User: The target here is the sporulation related domain protein from Roseomonas sp. TAS13. Its binding site mixes nonpolar side chains and exposed backbone with arginines and a glutamate. How does a nanobody cover the greasy part without leaving polar groups or charges badly matched? These are the two chains.

Target sequence: MQLGALGSEEAAHTEWNRLKGRLGGLLADRRPMVVRFERPGMPTMWRLRTGGFSDAAAARSFCEAARAKGAPACAAIGG
Starting nanobody sequence: QVQLQESGGGLVQAGGSLRLSCAASGNTFISFGDGWYRQAPGKEREFVAAILHLGDTYYADSVKGRFTISRDNAKNTVYLQMNSLKPEDTAVYYCASDLFRYWGQGTQVTVSS

Co-folded model of the target and the binder:
Amino acid sequence: MQLGALGSEEAAHTEWNRLKGRLGGLLADRRPMVVRFERPGMPTMWRLRTGGFSDAAAARSFCEAARAKGAPACAAIGG
Amino acid sequence: QVQLQESGGGLVQAGGSLRLSCAASGNTFISFGDGWYRQAPGKEREFVAAILHLGDTYYADSVKGRFTISRDNAKNTVYLQMNSLKPEDTAVYYCASDLFRYWGQGTQVTVSS
Repeated sequence: MQLGALGSEEAAHTEWNRLKGRLGGLLADRRPMVVRFERPGMPTMWRLRTGGFSDAAAARSFCEAARAKGAPACAAIGG
Repeated sequence: QVQLQESGGGLVQAGGSLRLSCAASGNTFISFGDGWYRQAPGKEREFVAAILHLGDTYYADSVKGRFTISRDNAKNTVYLQMNSLKPEDTAVYYCASDLFRYWGQGTQVTVSS
């Protein structure tokens, strides 16, 4: 699941901590994955992700629950 | 499917201004960041500006202070306000959505002296 995109690695970890406060149990047993994203000429950016989903349907159900708790920025990875 | 439609390009005198728009349509999707690239004849495509979903903005050095990127979430539209235009800004401008995963077809901007 992708939960954000931020301008620094530090900002991504800060956003993870903010989301943990908002989402509570949805993130309790999950870890952040902070992934570098680069394009030519653009500053390096950082994707905030989390994994551990058994399939795409489980990942979509997670995003639905996150949106219901007020975290609308959530998308399944891949496809 | 996500479709991006640029508008607002055209011919303008040096020192003038243009505002580019990029409207996204299709199924509902979440964009984590939108932006603009440009390509002049005979050159590689060049980063112009980006805006991330939490509001942070980034600009190429060549456009800082002259261009402003913004987004209207209600209209699912990203804008590029271009002020103090120079002939060197002449290019096809491409919008991109969701961290440059989806691209528009481009709009021509021509700055004459």

Model: Everything said here about structure or binding comes from computation, not from experiment. Binder numbering simply runs along the chain shown. In the starting model, the binder's Leu52, Leu99 and Phe100 cover nonpolar target residues including Leu6, Phe37 and Met45. Its Phe32 lies over two target stretches, Gln2 to Gly4 and Ala73 to Ala75. The His53 side chain hydrogen-bonds to the backbone of target Ala5. Each swap is judged against the running best and carried forward only if it is predicted to bind better.

User: Start with CDR1. Binder Ile30 touches target Ala73. Does the swap I30F improve affinity?

Model: No, predicted affinity drops a long way, so Ile30 stays. The model gives no trustworthy placement for Phe30, so contacts can't explain the loss.

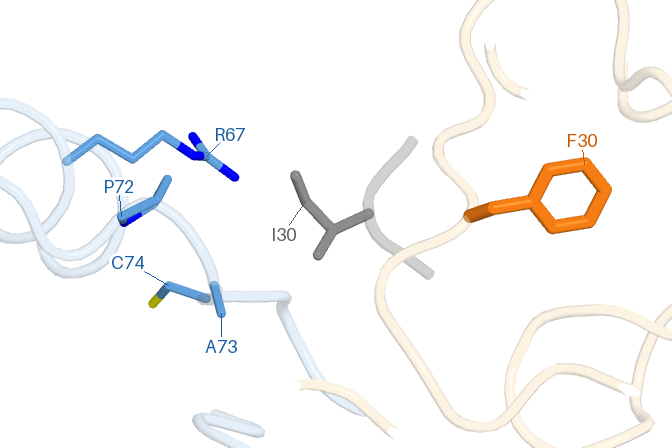
Binder swap I30F laid onto the earlier design's pose, with the old side chain gray, the new one orange and target Arg67, Pro72, Ala73 and Cys74 blue. The close-ups each come from a single predicted structure, whose polar contacts are dashed; a bond that most other predictions lack is treated as absent in the text.

User: In CDR2, binder Ala50 only just reaches target Met45. Does the A50I mutant hold on more tightly?

Model: Seemingly yes; it is predicted to bind better and becomes the running best. Ile50 packs against target Met42, while the binder's Leu52 gains Ala5 and its Tyr58 gains Gly7. The likely reason is that a larger nonpolar side chain covers more of this greasy surface.

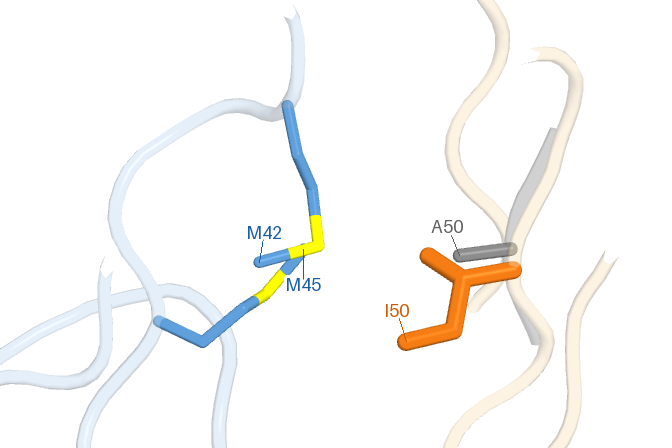
Binder swap A50I beside target Met42 and Met45.

User: Binder Phe32 in CDR1 touches target Gln2, Leu3, Gly4, Ala73, Cys74 and Ala75. How does F32L rank against the running best?

Model: Below it, by prediction, so Phe32 stays. Leu32 keeps only Gln2 and Gly4. Nearby, binder Ile30 gains Pro72, but the Tyr37 side chain loses its hydrogen bond to the backbone of target Pro40. Leucine is smaller and lacks an aromatic face, which probably leaves this surface less well covered.

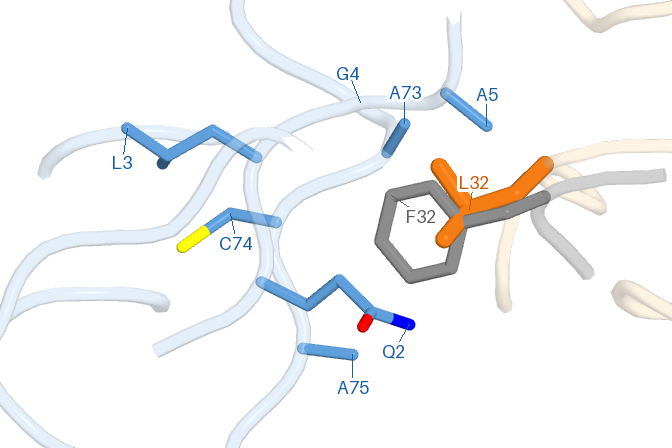
Binder swap F32L near target Gln2, Leu3, Gly4, Ala5, Ala73, Cys74 and Ala75.

User: Binder Leu52 in CDR2 touches target Ala5, Leu6 and Met45. Does binding survive L52F intact?

Model: No, it is predicted to weaken greatly, and the swap is dropped. Phe52 still meets Ala5 and Met45 but loses Leu6. The ring is nonpolar too, so its size or shape is the likelier problem.

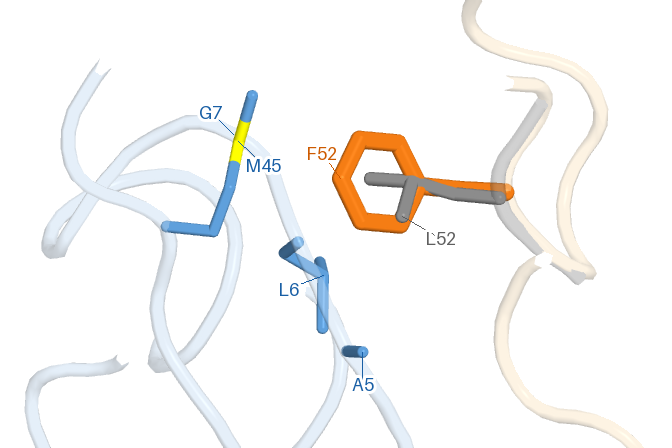
Binder swap L52F near target Ala5, Leu6, Gly7 and Met45.

User: Back to position 50, where the binder's Ile50 now packs on target Met42. Is I50W tolerated without loss of affinity?

Model: No, a large loss is predicted, and Ile50 remains. Trp50 touches both Met42 and Met45, and binder Tyr37 gains Met42, though Tyr58 loses Gly7. More contact at the swapped position doesn't explain a worse result; tryptophan may simply be too bulky here.

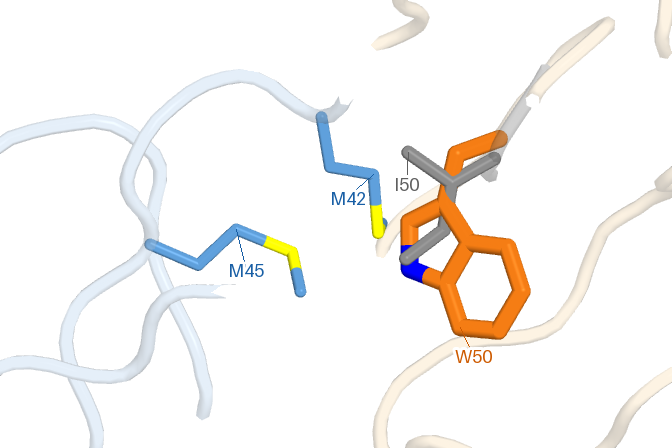
Binder swap I50W beside target Met42 and Met45.

User: Binder Ile30 sits on target Ala73, with Arg67 in the neighborhood. Is I30E likely to hurt the interaction?

Model: Probably not; predicted binding stays about the same, so the swap isn't carried forward. Glu30 keeps Ala73, forms a salt bridge with target Arg67, and its side chain hydrogen-bonds to the backbone of Cys74. The cost of pulling a charged group out of water may offset those gains.

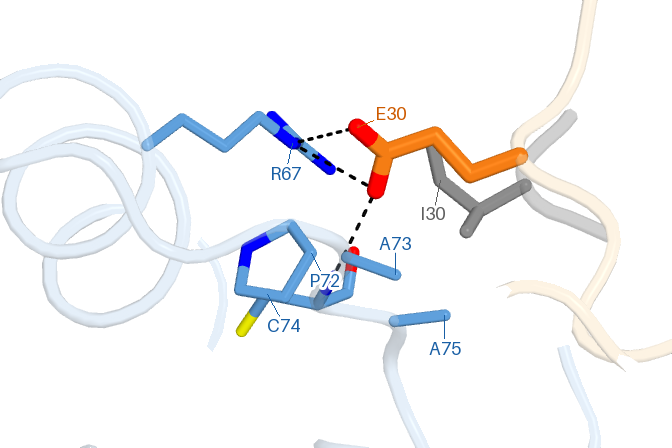
Binder swap I30E near target Arg67, Pro72, Ala73, Cys74 and Ala75.

User: Binder Tyr58, at the end of CDR2, packs on target Gly7 and Met45. Does Y58G improve affinity?

Model: Yes, predicted affinity improves, and this mutant is the new running best. Gly58 makes only marginal contact with Pro43 and Met45, and the Tyr37 hydrogen bond to Pro40 is lost. In exchange, the binder's Asp56 packs on target Gly7, and its side chain hydrogen-bonds to that residue's backbone. Removing the large tyrosine side chain may make room for this.

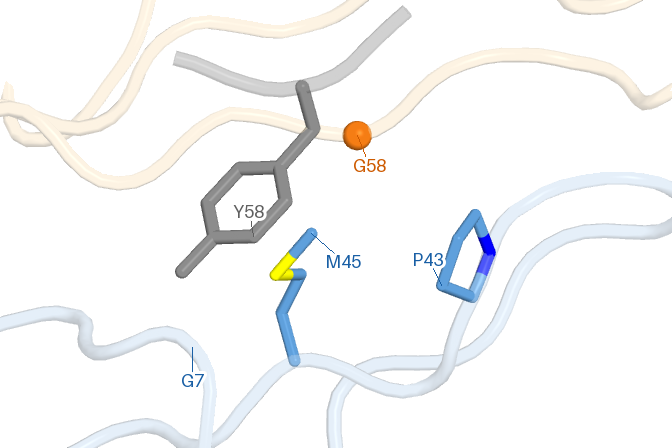
Binder swap Y58G near target Gly7, Pro43 and Met45.

User: Next door, binder Tyr59 comes only marginally near target Gly41 and Pro43. Does the Y59F mutant hold on more tightly?

Model: Seemingly not; its predicted grip stays similar, and Tyr59 is kept. Phe59 has the same marginal contacts. The swap removes a hydroxyl that has no listed bond to the target, so there is probably little to lose.

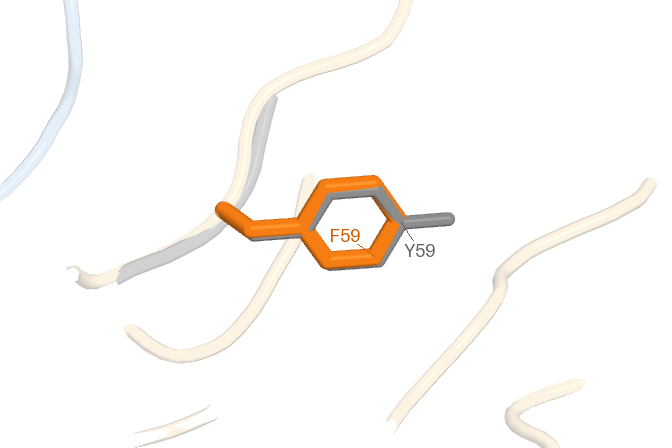
Binder swap Y59F, with no target residue close enough to be drawn.

User: Now that position 58 is glycine, L52F can be asked again. Binder Leu52 still touches target Ala5, Leu6 and Met45. How does the mutant rank?

Model: Far below the running best, by prediction, so Leu52 stays. Phe52 again keeps Ala5 and Met45 and loses Leu6. Taking away Tyr58 hasn't made phenylalanine acceptable, which again points to a poor fit for the ring.

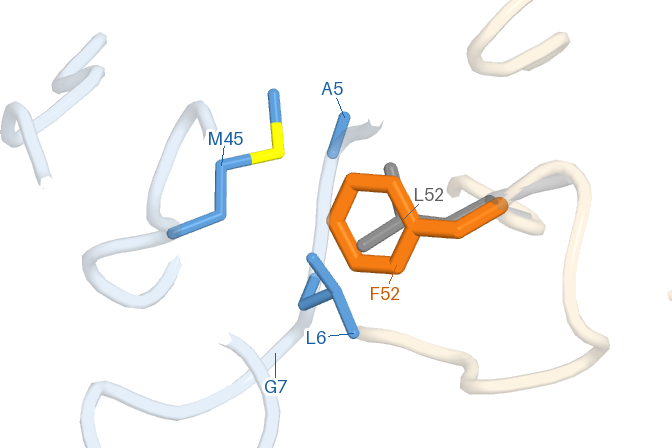
Binder swap L52F, with glycine at position 58, near target Ala5, Leu6, Gly7 and Met45.

User: Binder Leu54, also in CDR2, packs against target Glu15. Does binding survive L54I intact?

Model: No, it is predicted to weaken, and Leu54 is retained. Ile54 touches target Leu6 instead of Glu15. The two side chains are equally greasy and similar in size, so the branching of isoleucine may matter, but the contacts don't settle it.

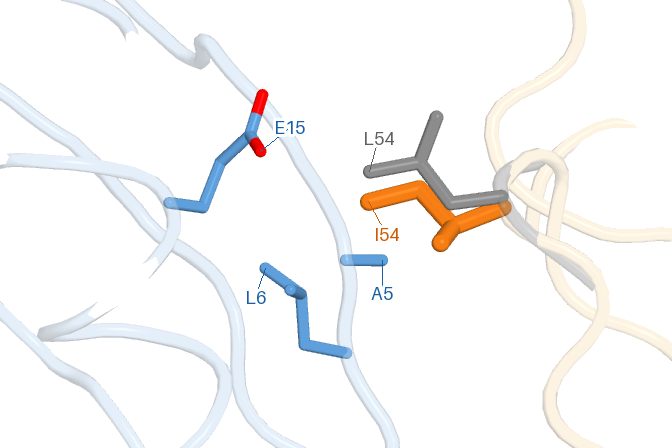
Binder swap L54I near target Ala5, Leu6 and Glu15.

User: F32L can be revisited on this background too. Binder Phe32 spans target Gln2, Leu3, Gly4, Ala73, Cys74 and Ala75. Is the swap tolerated now?

Model: No, affinity is again predicted to fall, so phenylalanine stays. Leu32 holds Gln2, Gly4 and Ala73 but gives up Leu3, Cys74 and Ala75. As before, the smaller side chain probably covers too little.

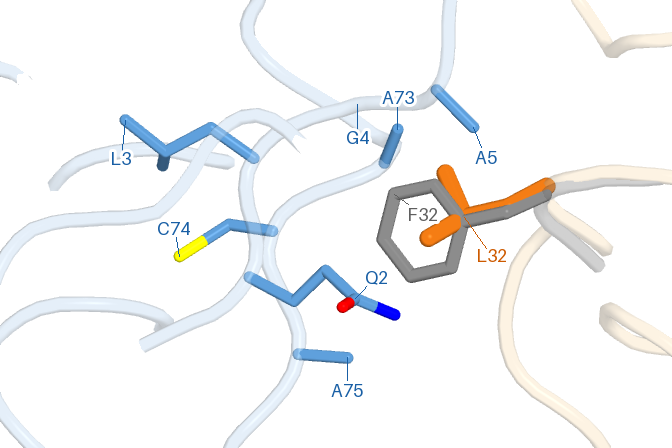
Binder swap F32L, with glycine at position 58, near target Gln2, Leu3, Gly4, Ala5, Ala73, Cys74 and Ala75.

User: Binder Leu54 lies against target Glu15. Is L54D likely to hurt the interaction?

Model: Yes, severely, according to the prediction; the swap is dropped. Asp54 sits against target Leu6, and binder Asp56 no longer packs on Gly7. A negative charge suits neither a greasy leucine nor a neighborhood containing acidic Glu15, which likely accounts for much of the loss.

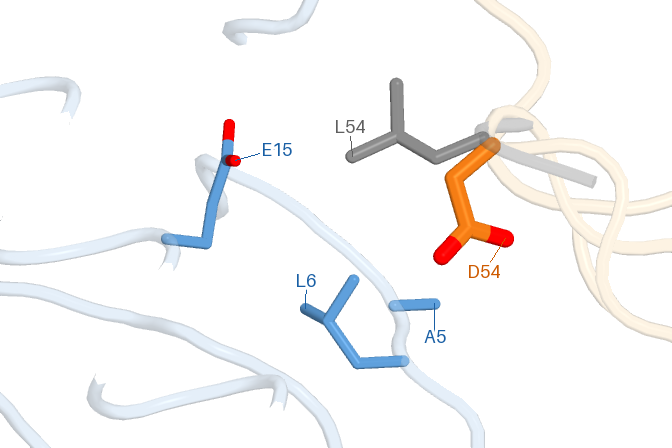
Binder swap L54D near target Ala5, Leu6 and Glu15.

User: Binder His53 packs on target Gly4 and Ala5, and its side chain hydrogen-bonds to the Ala5 backbone. Does H53P improve affinity?

Model: No, predicted affinity drops sharply, and His53 stays. Pro53 makes only marginal contact with Ala5 and Ala73. Elsewhere on the binder, Ile30 loses Ala73 and Phe32 loses Leu3 and Gly4. Proline's side chain cannot hydrogen-bond, so losing that link to Ala5 is a probable part of the cost.

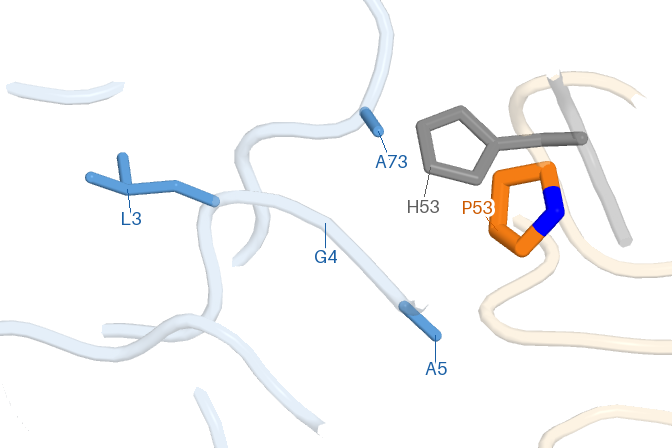
Binder swap H53P near target Leu3, Gly4, Ala5 and Ala73.

User: What about a larger aromatic at position 32? Binder Phe32 covers target Gln2, Leu3, Gly4, Ala73, Cys74 and Ala75. Does F32W hold on more tightly?

Model: Seemingly not; its grip is predicted to loosen, and Phe32 remains. Trp32 packs on Gln2, Gly4 and Ala75, and its side chain hydrogen-bonds to the Ala73 backbone. It no longer packs on Leu3 or Cys74. The bigger ring system probably fits less well, and the new bond doesn't make up for it.

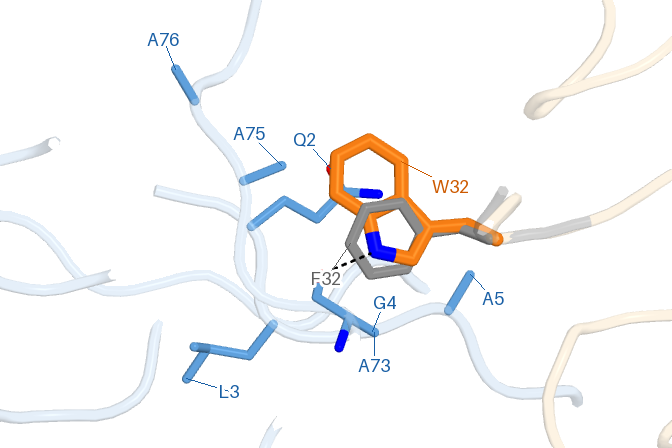
Binder swap F32W near target Gln2, Leu3, Gly4, Ala5, Ala73, Ala75 and Ala76.

User: In the running best, binder Ile30 touches target Pro72 and Ala73. How does I30M rank?

Model: About level with it, by prediction, so isoleucine is kept. Met30 touches the same two residues. One nonpolar side chain replaces another with no change in partners, which fits the flat result.

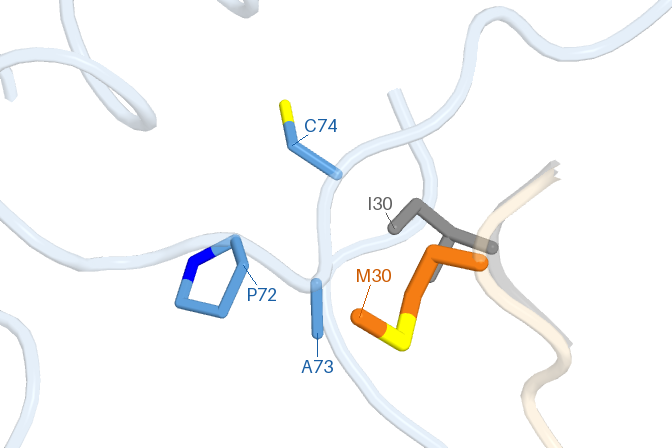
Binder swap I30M near target Pro72, Ala73 and Cys74.

User: Binder Leu54 packs on target Glu15. Does binding survive L54F intact?

Model: No, it is predicted to weaken, and Leu54 stays. Phe54 reaches Leu6, Glu15 and Pro72, yet binder His53 loses its packing on Gly4 and Ala5 and its hydrogen bond to Ala5. The larger ring may be disturbing its neighbor.

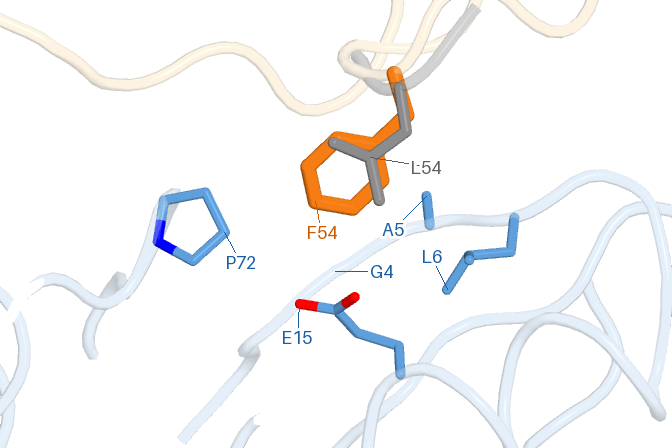
Binder swap L54F near target Gly4, Ala5, Leu6, Glu15 and Pro72.

User: Binder Leu52 touches target Ala5, Leu6 and Met45. Is L52R tolerated?

Model: No, a large loss of affinity is predicted, and the swap is rejected. Arg52 has no dependable modelled position, so its contacts can't be read. A charged side chain is probably a poor match for this nonpolar spot.

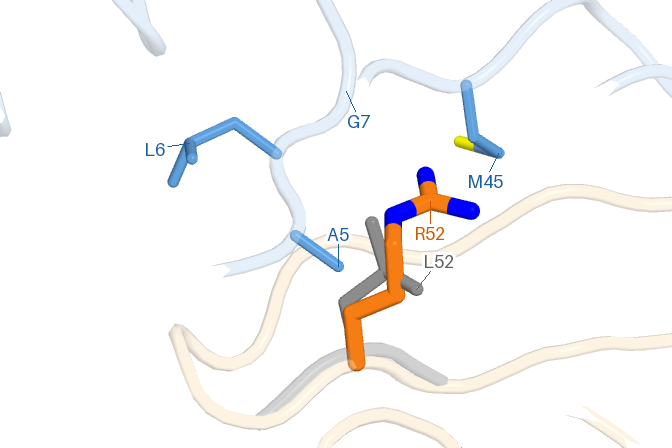
Binder swap L52R laid onto the earlier design's pose near target Ala5, Leu6, Gly7 and Met45.

User: Binder Ile30 rests on target Pro72 and Ala73. Is I30Q likely to hurt the interaction?

Model: No, it should actually help: predicted binding improves, and this mutant becomes the running best. Gln30 touches only Ala73, giving up Pro72. The contacts therefore don't explain the gain, though a polar, uncharged side chain evidently suits the model here.

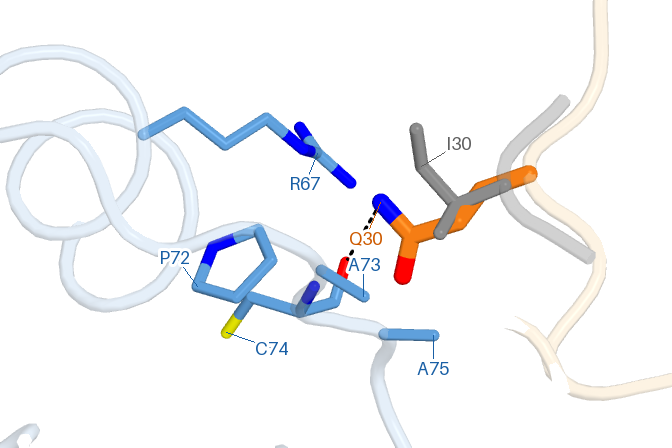
Binder swap I30Q near target Arg67, Pro72, Ala73, Cys74 and Ala75.

User: In CDR3, binder Phe100 packs on target Phe37, Arg39 and Met42. Does F100D improve affinity?

Model: No, predicted affinity falls heavily, so Phe100 stays. Asp100 keeps Phe37 and forms salt bridges with target Arg39 and Arg47. Binder Phe47 gains Pro43, while Leu54 trades Pro72 for Leu6. Losing a large aromatic surface, including its contact with Met42, probably costs more than the new charge pairs return.

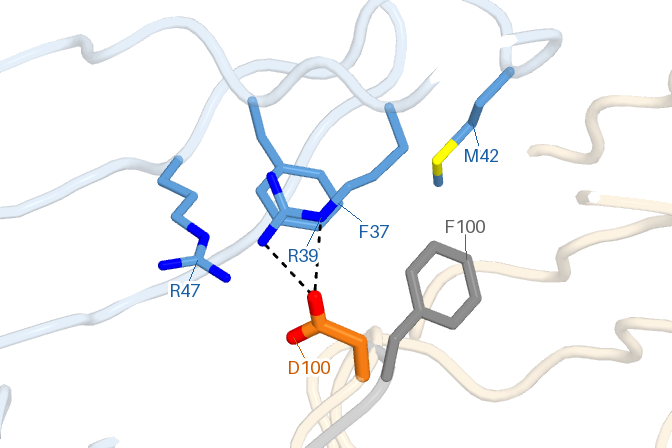
Binder swap F100D near target Phe37, Arg39, Met42 and Arg47.

User: Which design stands as the overall best, and what does it teach about this target?

Model: The best is the starting nanobody with I30Q/A50I/Y58G, predicted to bind far better than the start.

Final nanobody sequence: QVQLQESGGGLVQAGGSLRLSCAASGNTFQSFGDGWYRQAPGKEREFVAIILHLGDTGYADSVKGRFTISRDNAKNTVYLQMNSLKPEDTAVYYCASDLFRYWGQGTQVTVSS

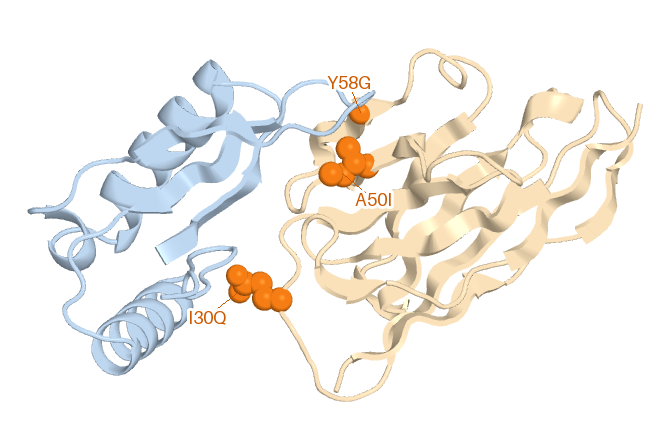
The whole final complex, with the target pale blue, the binder pale orange and the side chains of I30Q, A50I and Y58G as orange spheres.

The predictions favor a mostly nonpolar core of closely fitted side chains. At position 52, leucine against target Ala5, Leu6 and Met45 is preferred to phenylalanine or arginine. Position 50 gains from isoleucine beside Met42, but not from tryptophan. Position 32 wants phenylalanine across both target stretches, since leucine and tryptophan each do worse. Position 100 wants phenylalanine over Phe37, Arg39 and Met42; aspartate loses despite its salt bridges.

Around this core, keep His53 for its bond to the Ala5 backbone, which proline can't replace. Keep Leu54 as well: isoleucine and phenylalanine weaken predicted binding, and aspartate does so severely. Glycine at 58 is favored over tyrosine, perhaps because it lets Asp56 reach Gly7. Position 30 is more permissive: glutamine is best, glutamate and methionine match isoleucine, and phenylalanine is to be avoided. Tyr59 matters little, at least when changed to phenylalanine.

The broader lesson is to fill the greasy surface without overfilling it, and not to expect an extra contact or salt bridge to pay for a lost fit.